# Binder mutations against a Streptomyces DNA primase/polymerase domain protein

The target is the DNA primase/polymerase bifunctional N-terminal domain-containing protein from Streptomyces.

Target sequence: MYEKIANPWLPTWIPDAGHALRHAGIHFDAVRMKGAQAERTAAELLLRTHFDAGPIIRELTGERYLYFLLPPQTATAHRWPPGVRTLTRAVGYSAYVGVPALTGVTWPLDWRSVPTEEVPFVEGELLSDVVARCSAGGPRSARPT

Starting minibinder, 63 residues: MKEILELIIKAFEEVLDDVKDYKKGFKVEVNLNDYNKIYEFNSYEELKKFIEELKEILEEISK

The predicted pose of the binder on its target:
């Protein structure tokens, strides 16, 4: 068998193989969304960051959520449109998120965007701005159609 | 398989330690691909019993 080499800067909460369950609010906060909202948001975030958007976990089956991972305890500092849910630590509420390894067999989870040394977390204000624009269509129509 | 059950048990044991002195009900949400479930417990003792039940199941499927 061959040995997989972990990058020494990598967060300890990313497992070496397979999957782990990680407590949201300790090592990261998660912003969860799915469907067209999630895919449009991820695509725009990647474009605006020159394809270095920070960690985004993708479910490949089931509900097919995307989990945008923010620095811990920061998701609640932003406002989120309908369809978006924050996962963090709260009194009387513990939330766990499945996290895949960076290499090897991780189906049915993978990384839509991997963390890098330069961008170890998704930037919360940028994500909030992007998802708000991708979800716009409320009382303030921005363009005539 | 038993790998998912081992992950859940480990997570619930972390919660059990956190709620040792908590005197109210609490919730634990697990998000792992197709498995998105919220568990509600009325007390530390209820969660402790549930963890013991999960460990018994893990033992049975490990035979």
């Amino acid at each position: 068998m061959y040995e997989k080499i972990a990058n020494p800067w990598l967060p300890t909460w990313i497992p070496d193989a397979g999957h782990a369950l990680r407590h949201a609010g300790i090592h990261f906060d998660a912003v969860r969304m799915k469907g067209a909202q999630a895919e449009r948001t991820a695509a725009e975030l990647l474009l605006r960051t020159h394809f270095d958007a920070g960690p985004i976990i993708r479910e490949l089956t089931g509900e097919r959520y995307l989990y945008f991972l923010l620095p811990p305890q920061t998701a609640t500092a932003h406002r989120w449109p309908p369809g978006v849910r924050t996962l963090t630590r709260a009194v009387g509420y513990s939330a766990y998120v499945g996290v895949p390894a960076l290499t090897g067999v991780t189906w049915p989870l993978d990384w839509r965007s991997v963390p890098t040394e330069e961008v170890p977390f998704v930037e919360g204000e940028l994500l909030s701005d992007v998802v708000a624009r991708c979800s716009a269509g409320g009382p303030r129509s921005a363009r005539p159609t | 398989m038993k790998e998912i059950l081992e992950l859940i048990i480990k997570a619930f044991e972390e919660v059990l330690d956190d709620v040792k002195d908590y005197k109210k009900g609490f919730k634990v949400e697990v998000n792992l691909n197709d498995y998105n479930k919220i568990y509600e417990f009325n007390s530390y003792e209820e969660l402790k019993k549930f963890i013991e039940e999960l460990k018994e199941i893990l033992e049975e499927i490990s035979k």

All structures here are modelled, and every effect on binding is a prediction drawn from them rather than a measurement.

## N33R

N33R, in the loop after the binder's first strand, is predicted to weaken binding. N33 hydrogen-bonds to target T61 and rests against target P108 and L109. Arginine keeps P108 and reaches target H19, but gives up the hydrogen bond, and neighbouring binder D34 loses its bonds to target T61 and G62. The longer side chain probably unsettles this loop, despite a new bond from binder N36 to target Y67. The starting design remains the running best.

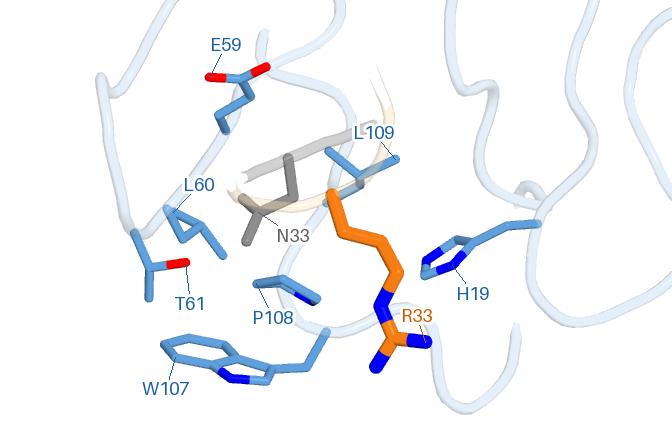
N33R, with the old side chain in gray, the new one in orange and target residues, including H19, T61, P108 and L109, in blue. In every panel, a dashed line is a polar contact in that particular model; the description keeps to bonds found in a majority of the models.

## E29P

With E29P in the first strand, predicted binding is much weaker. The E29 backbone pairs with target S94 and Y96, while its side chain forms salt bridges with target R32 and R85 and a hydrogen bond to target Y93. Proline loses those side-chain bonds and, having no amide hydrogen, the backbone bond to S94. Its ring also suits a strand poorly, so damaged pairing is a likely cause.

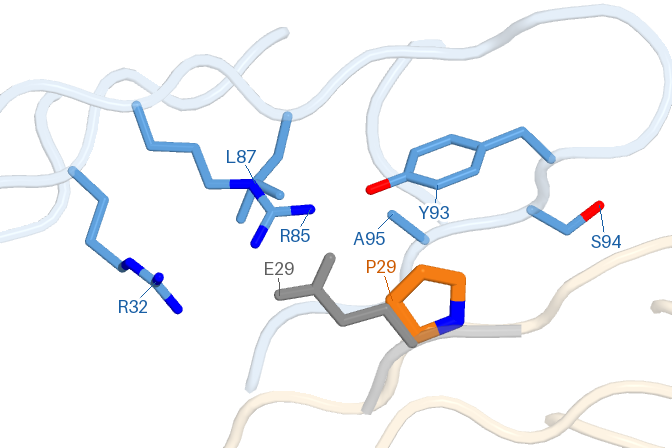
E29P among target R32, R85, Y93, S94 and A95.

## F26L

The F26L mutant, altered at the start of the first strand, is predicted to bind more weakly. Both side chains lie against target G92, but binder K27 loses contact with target Y93, and binder L7 with target A20. Glycine leaves its backbone exposed, and a flat aromatic ring may cover that surface better than branched leucine does.

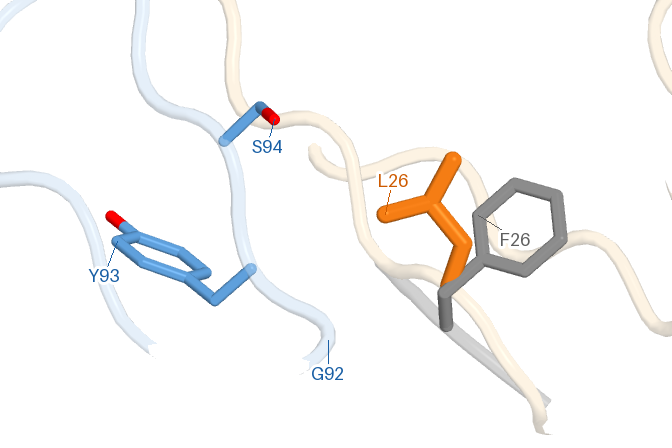
F26L beside target G92, Y93 and S94.

## E29R

E29R reverses a charge on the first strand and leaves predicted binding about the same. The salt bridges give way to a positive charge close to target R32 and R85, yet both backbone bonds to target S94 and Y96 survive, as does packing against target Y93 and A95. Set beside the proline result, this suggests that strand pairing matters more here than charge. The mutation is not carried forward.

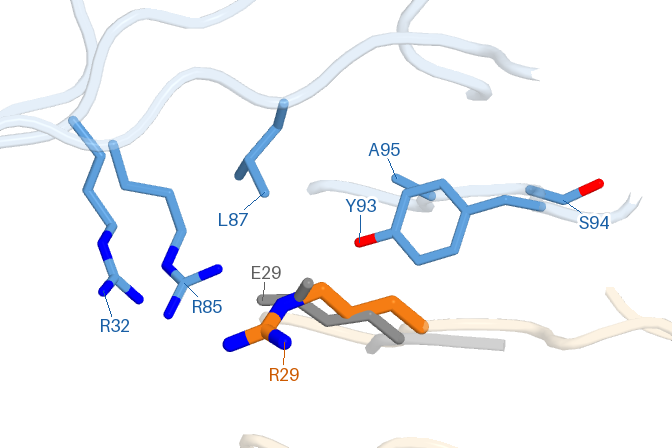
E29R with target R32, R85, Y93, S94 and A95.

## V30W

The modelled interaction gets much weaker with V30W, in the first strand. Valine sits against target L21, whereas tryptophan only grazes target L21 and Y96. Binder V28 also loses its contact with Y96, and binder L7 its contact with target A20. Since a larger side chain yields poorer contact, the space probably cannot hold an indole ring without displacing its neighbours.

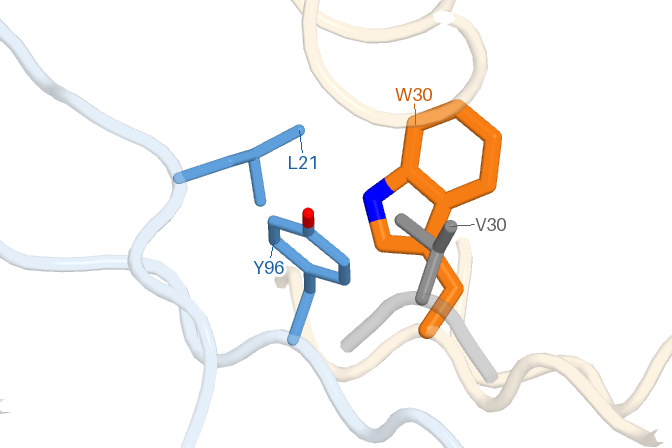
V30W next to target L21 and Y96.

## F26V, K27T and E29W

Together, the first-strand mutations F26V, K27T and E29W are predicted to weaken binding. V26 still meets target G92, and T27 keeps the backbone bonds to target G92 and S94. W29 stays paired but exchanges its salt bridges for packing against target R32, R85 and L87. Losing the ring at binder position 26 would fit the F26L result, although this mutant cannot separate the three effects.

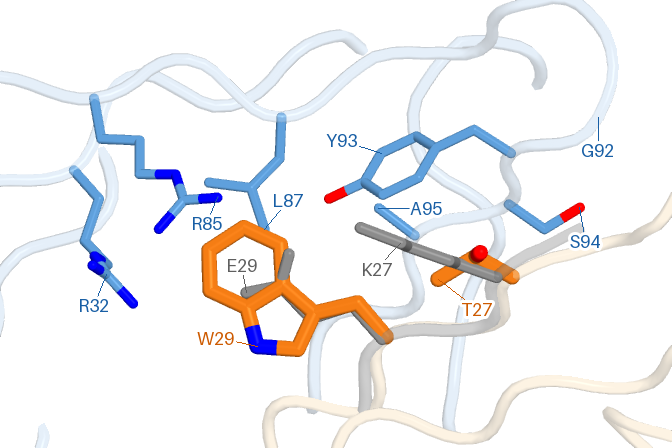
E29W and K27T with target R32, R85, L87, G92, Y93 and S94.

## Y22S, V28H and N31W

A mutant combining Y22S, in the loop after the first helix, with V28H and N31W in the first strand is expected to be a much weaker binder. S22 lets go of target G92, while H28 stays against target Y96 and adds a hydrogen bond to target S94. W31 keeps its backbone pairing but replaces asparagine's bonds to target R32 and the Y96 backbone with packing. Burying a polar histidine or losing those bonds could each be costly; neither is tested alone.

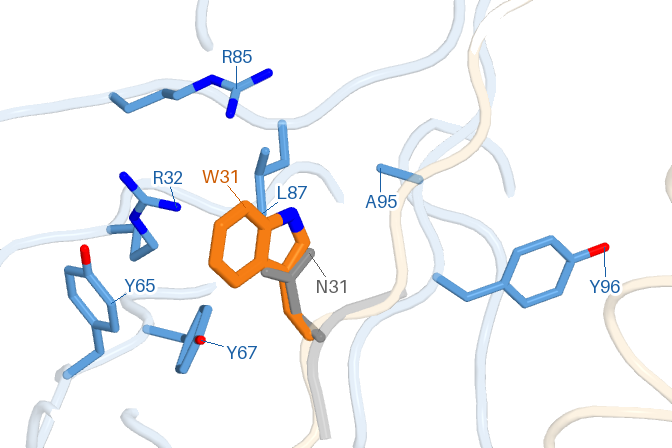
N31W among target R32, Y67, L87 and Y96.

## E14L, K27Y and V28N

Predicted binding is much weaker when E14L in the first helix joins K27Y and V28N in the first strand. In the running best, E14 hydrogen-bonds to target Y96, V28 lies against it, and K27 pairs with target G92 and S94. The mutant cannot be placed reliably on the target, so its contacts offer no explanation. Changing two partners of Y96 at once is one possible cause.

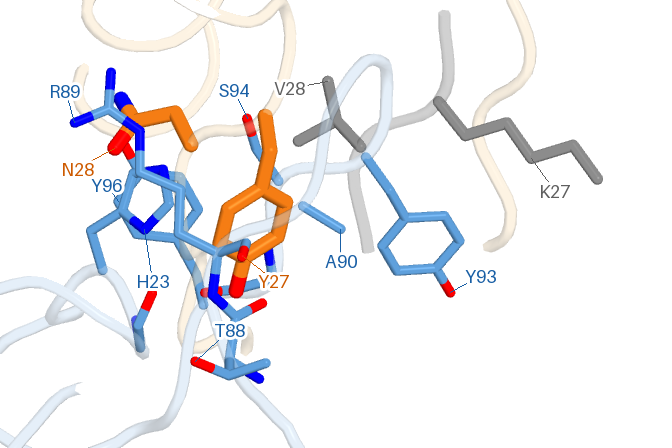
K27Y and V28N, with the mutant laid onto the earlier design's pose, near target Y93, S94, A95 and Y96.

## Y22S

On its own, the loop mutation Y22S makes little difference to predicted binding. Tyrosine touches target G92 and serine finds no lasting partner, so that contact appears dispensable. The large loss in the earlier mutant containing Y22S therefore more likely involves V28H, N31W or both. The starting design is still the running best.

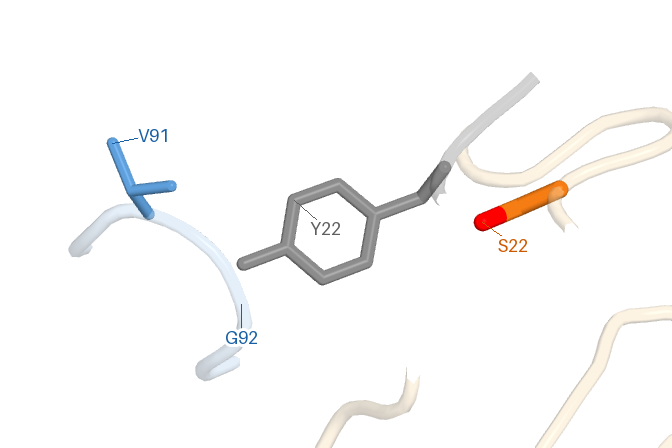
Y22S beside target V91 and G92.

## E14K

E14K, in the first helix, is predicted to weaken binding greatly. Glutamate's hydrogen bond to target Y96 disappears, and lysine brings a positive charge close to target R22. Binder V28 also loses touch with Y96. Lysine cannot accept a hydrogen bond from a tyrosine hydroxyl as a carboxylate can, so both the missing bond and repulsion may contribute.

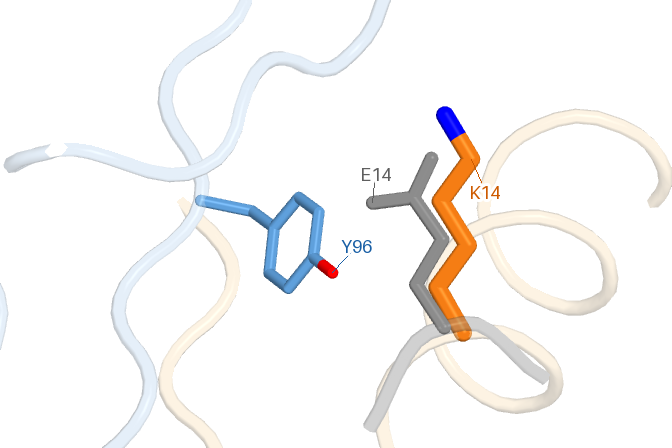
E14K and target Y96.

## E14F

With E14F at the same helix position, the design is predicted to bind far more weakly. Phenylalanine cannot make the hydrogen bond and only brushes target Y96, and binder L7, K27 and D34 shed contacts elsewhere. Because an uncharged replacement is also costly, the lost bond to Y96 is the simplest explanation common to both single mutants.

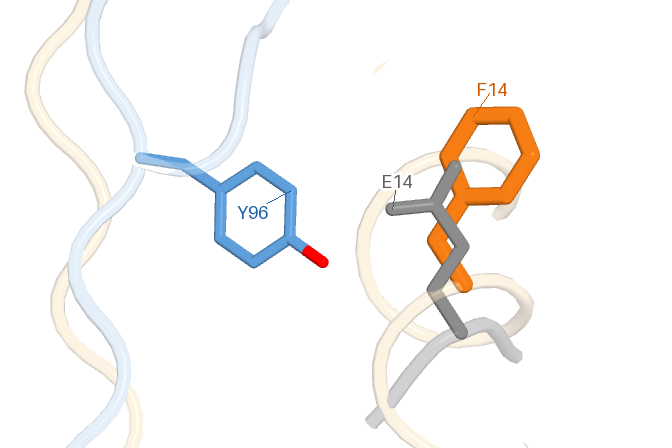
E14F and target Y96.

## F26D

Placing F26D at the start of the first strand makes the modelled interaction much weaker. Aspartate still touches target G92, but binder L7 loses target H19 and A20, and binder K27 loses target Y93. Taken with the milder loss for leucine, this suggests that the position prefers a large nonpolar surface. A small charged group covers less and is expensive to remove from water.

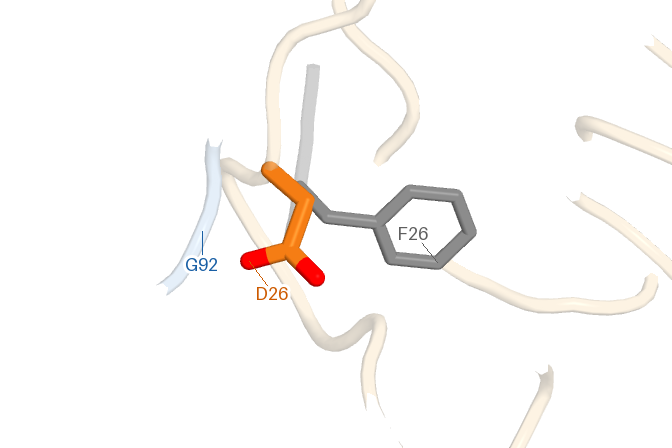
F26D beside target G92.

## D18L

D18L, in the first helix, is predicted to strengthen binding. Aspartate forms a salt bridge with target R89, whereas leucine makes only glancing contact with target H23 and R89. Elsewhere, binder L32 gains contact with target G98 and binder N31 loses target Y67. These contacts do not readily explain the gain, though an exposed salt bridge is often worth little. The D18L mutant becomes the running best.

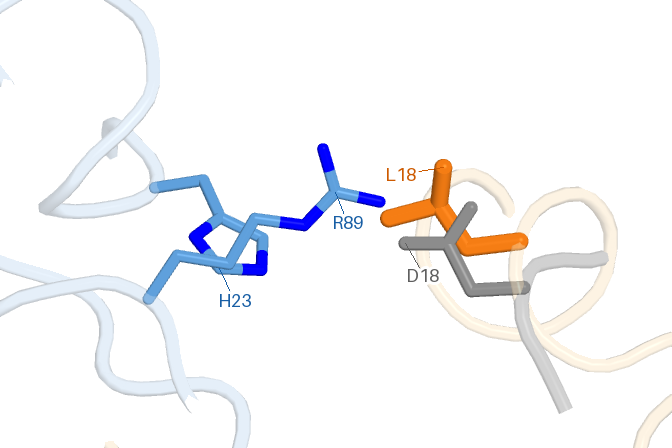
D18L with target H23 and R89.

## G25P, L32F and N36K

Adding G25P in the loop before the first strand, L32F at that strand's end and N36K in the second strand gives a mutant predicted to bind more tightly. L32 touches target H19 and G98, while the larger F32 spans target H19, L21, P108 and L109, a mostly nonpolar patch. N36 only skims target R32 and Y67, but K36 forms a salt bridge with target E59 and lies against target Y65. Binder N33 also gains bonds to the backbone of target L60 and T61.

P25 makes no lasting contact with the target, though it may stiffen its loop. Any of the three could contribute, and all join D18L in the running best.

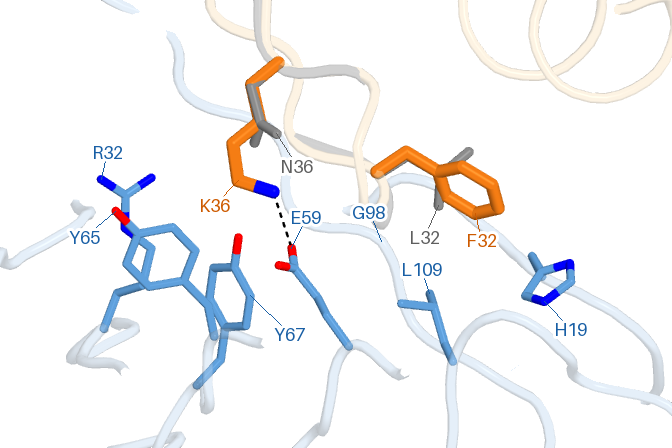
L32F and N36K among target H19, E59, Y65, G98 and L109.

## L7R

Predicted binding is weaker with L7R in the first helix. Leucine covers target H19, A20 and L21. Arginine adds hydrogen bonds to the side chain and backbone of H19 but drops A20, and binder N33 loses its bonds to the backbone of target L60 and T61. The new polar bonds apparently do not repay the cost of putting a charge where leucine fits. L7 is retained.

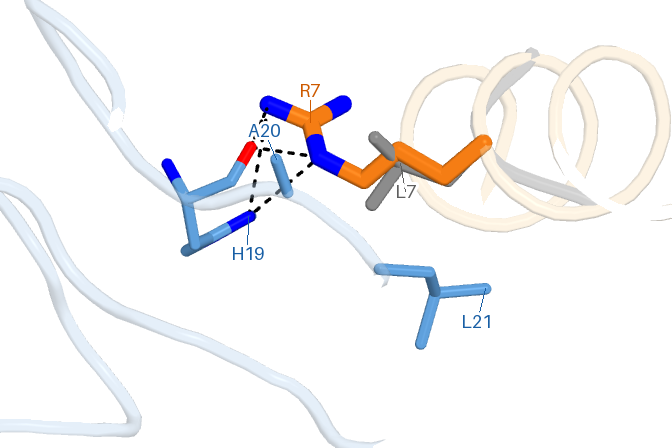
L7R beside target H19, A20 and L21.

## A11G, F26L and D34T

The combination of A11G in the first helix, F26L in the first strand and D34T in the following loop is predicted to weaken binding sharply. G11 keeps a backbone hydrogen bond to target Y96 but lacks the methyl group that meets target L21 and Y96, and binder E14 loses its own bond to Y96. T34 gives up aspartate's bonds to target T61 and G62. L26 still touches target G92, but is already unfavourable alone in the starting design, so the loss may have several sources.

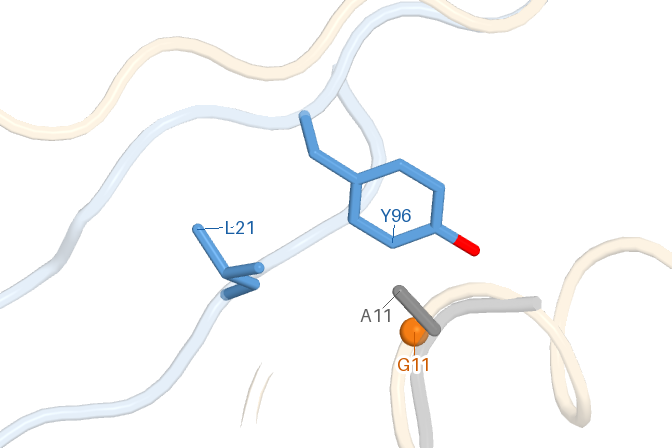
A11G next to target L21 and Y96.

## L18D, K24E and I57L

The modelled interaction is essentially unchanged by L18D in the first helix, K24E in the next loop and I57L in the second helix. D18 restores the salt bridge to target R89, while binder positions 24 and 57 have no lasting target contact before or after. Reversing D18L might be expected to hurt, so either the other mutations compensate or leucine matters less in this background. The running best keeps L18, K24 and I57.

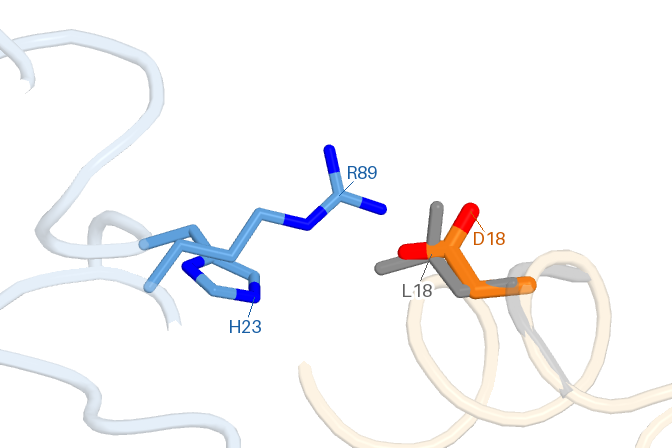
L18D with target H23 and R89.

## L18M, E29W and D34E

With L18M in the first helix, E29W in the first strand and D34E in the following loop, predicted binding stays about level. M18 settles against target H23, and E34 preserves the hydrogen bonds to target T61 and G62. W29 loses the salt bridge to target R85 but lies across target R32, R85 and L87 with its backbone pairing intact. This fits a tolerant position 29, although opposing effects could cancel. None of the three is carried forward.

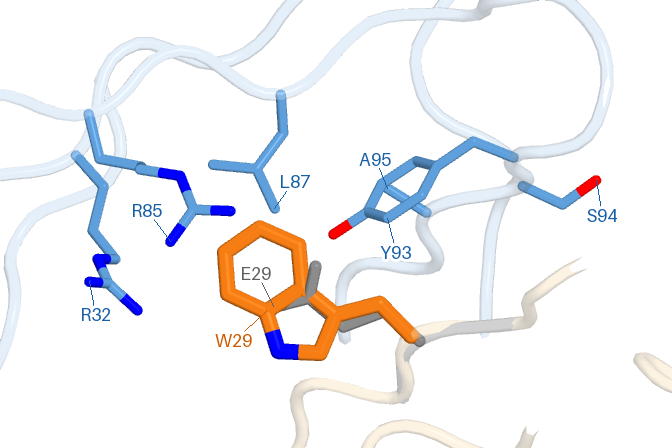
E29W among target R32, R85, L87, Y93 and A95.

## E3A, A11T and V28L

A mutant with E3A and A11T in the first helix and V28L in the first strand is expected to be a far weaker binder. It also sits differently on the target. A3 loses glutamate's hydrogen bond to target H19. T11 still touches target Y96 but loses the backbone bond to it and the contact with target L21, which binder L28 now reaches. Two enlarged side chains beside Y96 may force the shift, but no mutation is isolated.

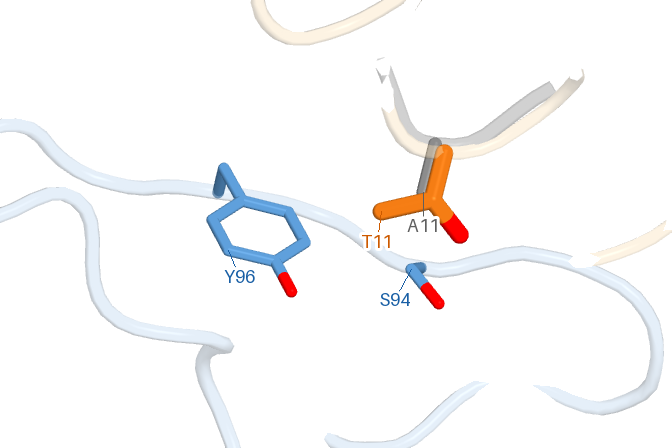
A11T near target S94 and Y96, with the old binder laid onto the new pose.

## D18L, G25P, L32F and N36K together

The overall best design carries D18L, G25P, L32F and N36K. Its predicted binding is much stronger than that of the starting design, and its interface is modelled with confidence.

Final sequence: MKEILELIIKAFEEVLDLVKDYKKPFKVEVNFNDYKKIYEFNSYEELKKFIEELKEILEEISK

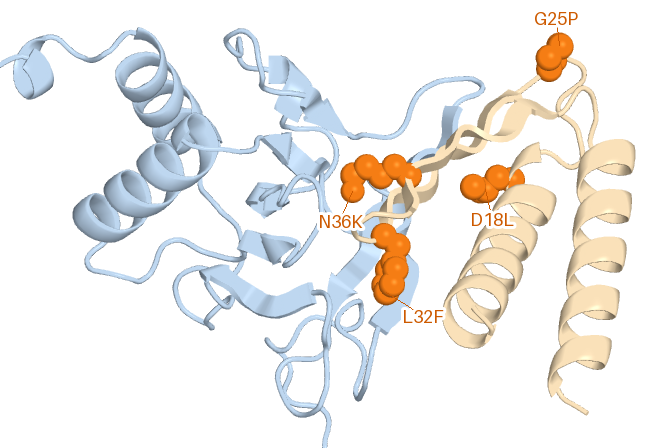
The whole final complex, with the target in pale blue, the binder in pale orange and side chains that differ from the start as orange spheres.

## What this target wants from a binder

The predictions favor a binder strand that pairs with target G92, S94, Y96 and G98 through the backbone of positions 27, 29 and 31. Position 29 accepts glutamate or arginine, and perhaps tryptophan, provided that pairing survives. At position 26, phenylalanine over target G92 fares better than leucine or aspartate.

Around target Y96 and L21, the models favor a hydrogen-bonding glutamate at binder position 14, leucine at 7 and compact nonpolar side chains at 11, 28 and 30. The evidence for 11 and 28 comes only from combined mutations.

At the strand's far end, the favored arrangement has binder F32 on the patch around target P108 and L109 and binder K36 opposite target E59, both tested only together with P25. Binder N33 and an acidic residue at 34 supply hydrogen bonds to the target loop around T61. Position 18 needs no salt bridge, and leucine helps there in at least one background, while the ring of binder Y22 appears optional.

The predictions argue against proline at binder position 29, tryptophan at 30, arginine at 7 or 33, aspartate at 26, and replacements at 14 that give up the hydrogen bond to target Y96.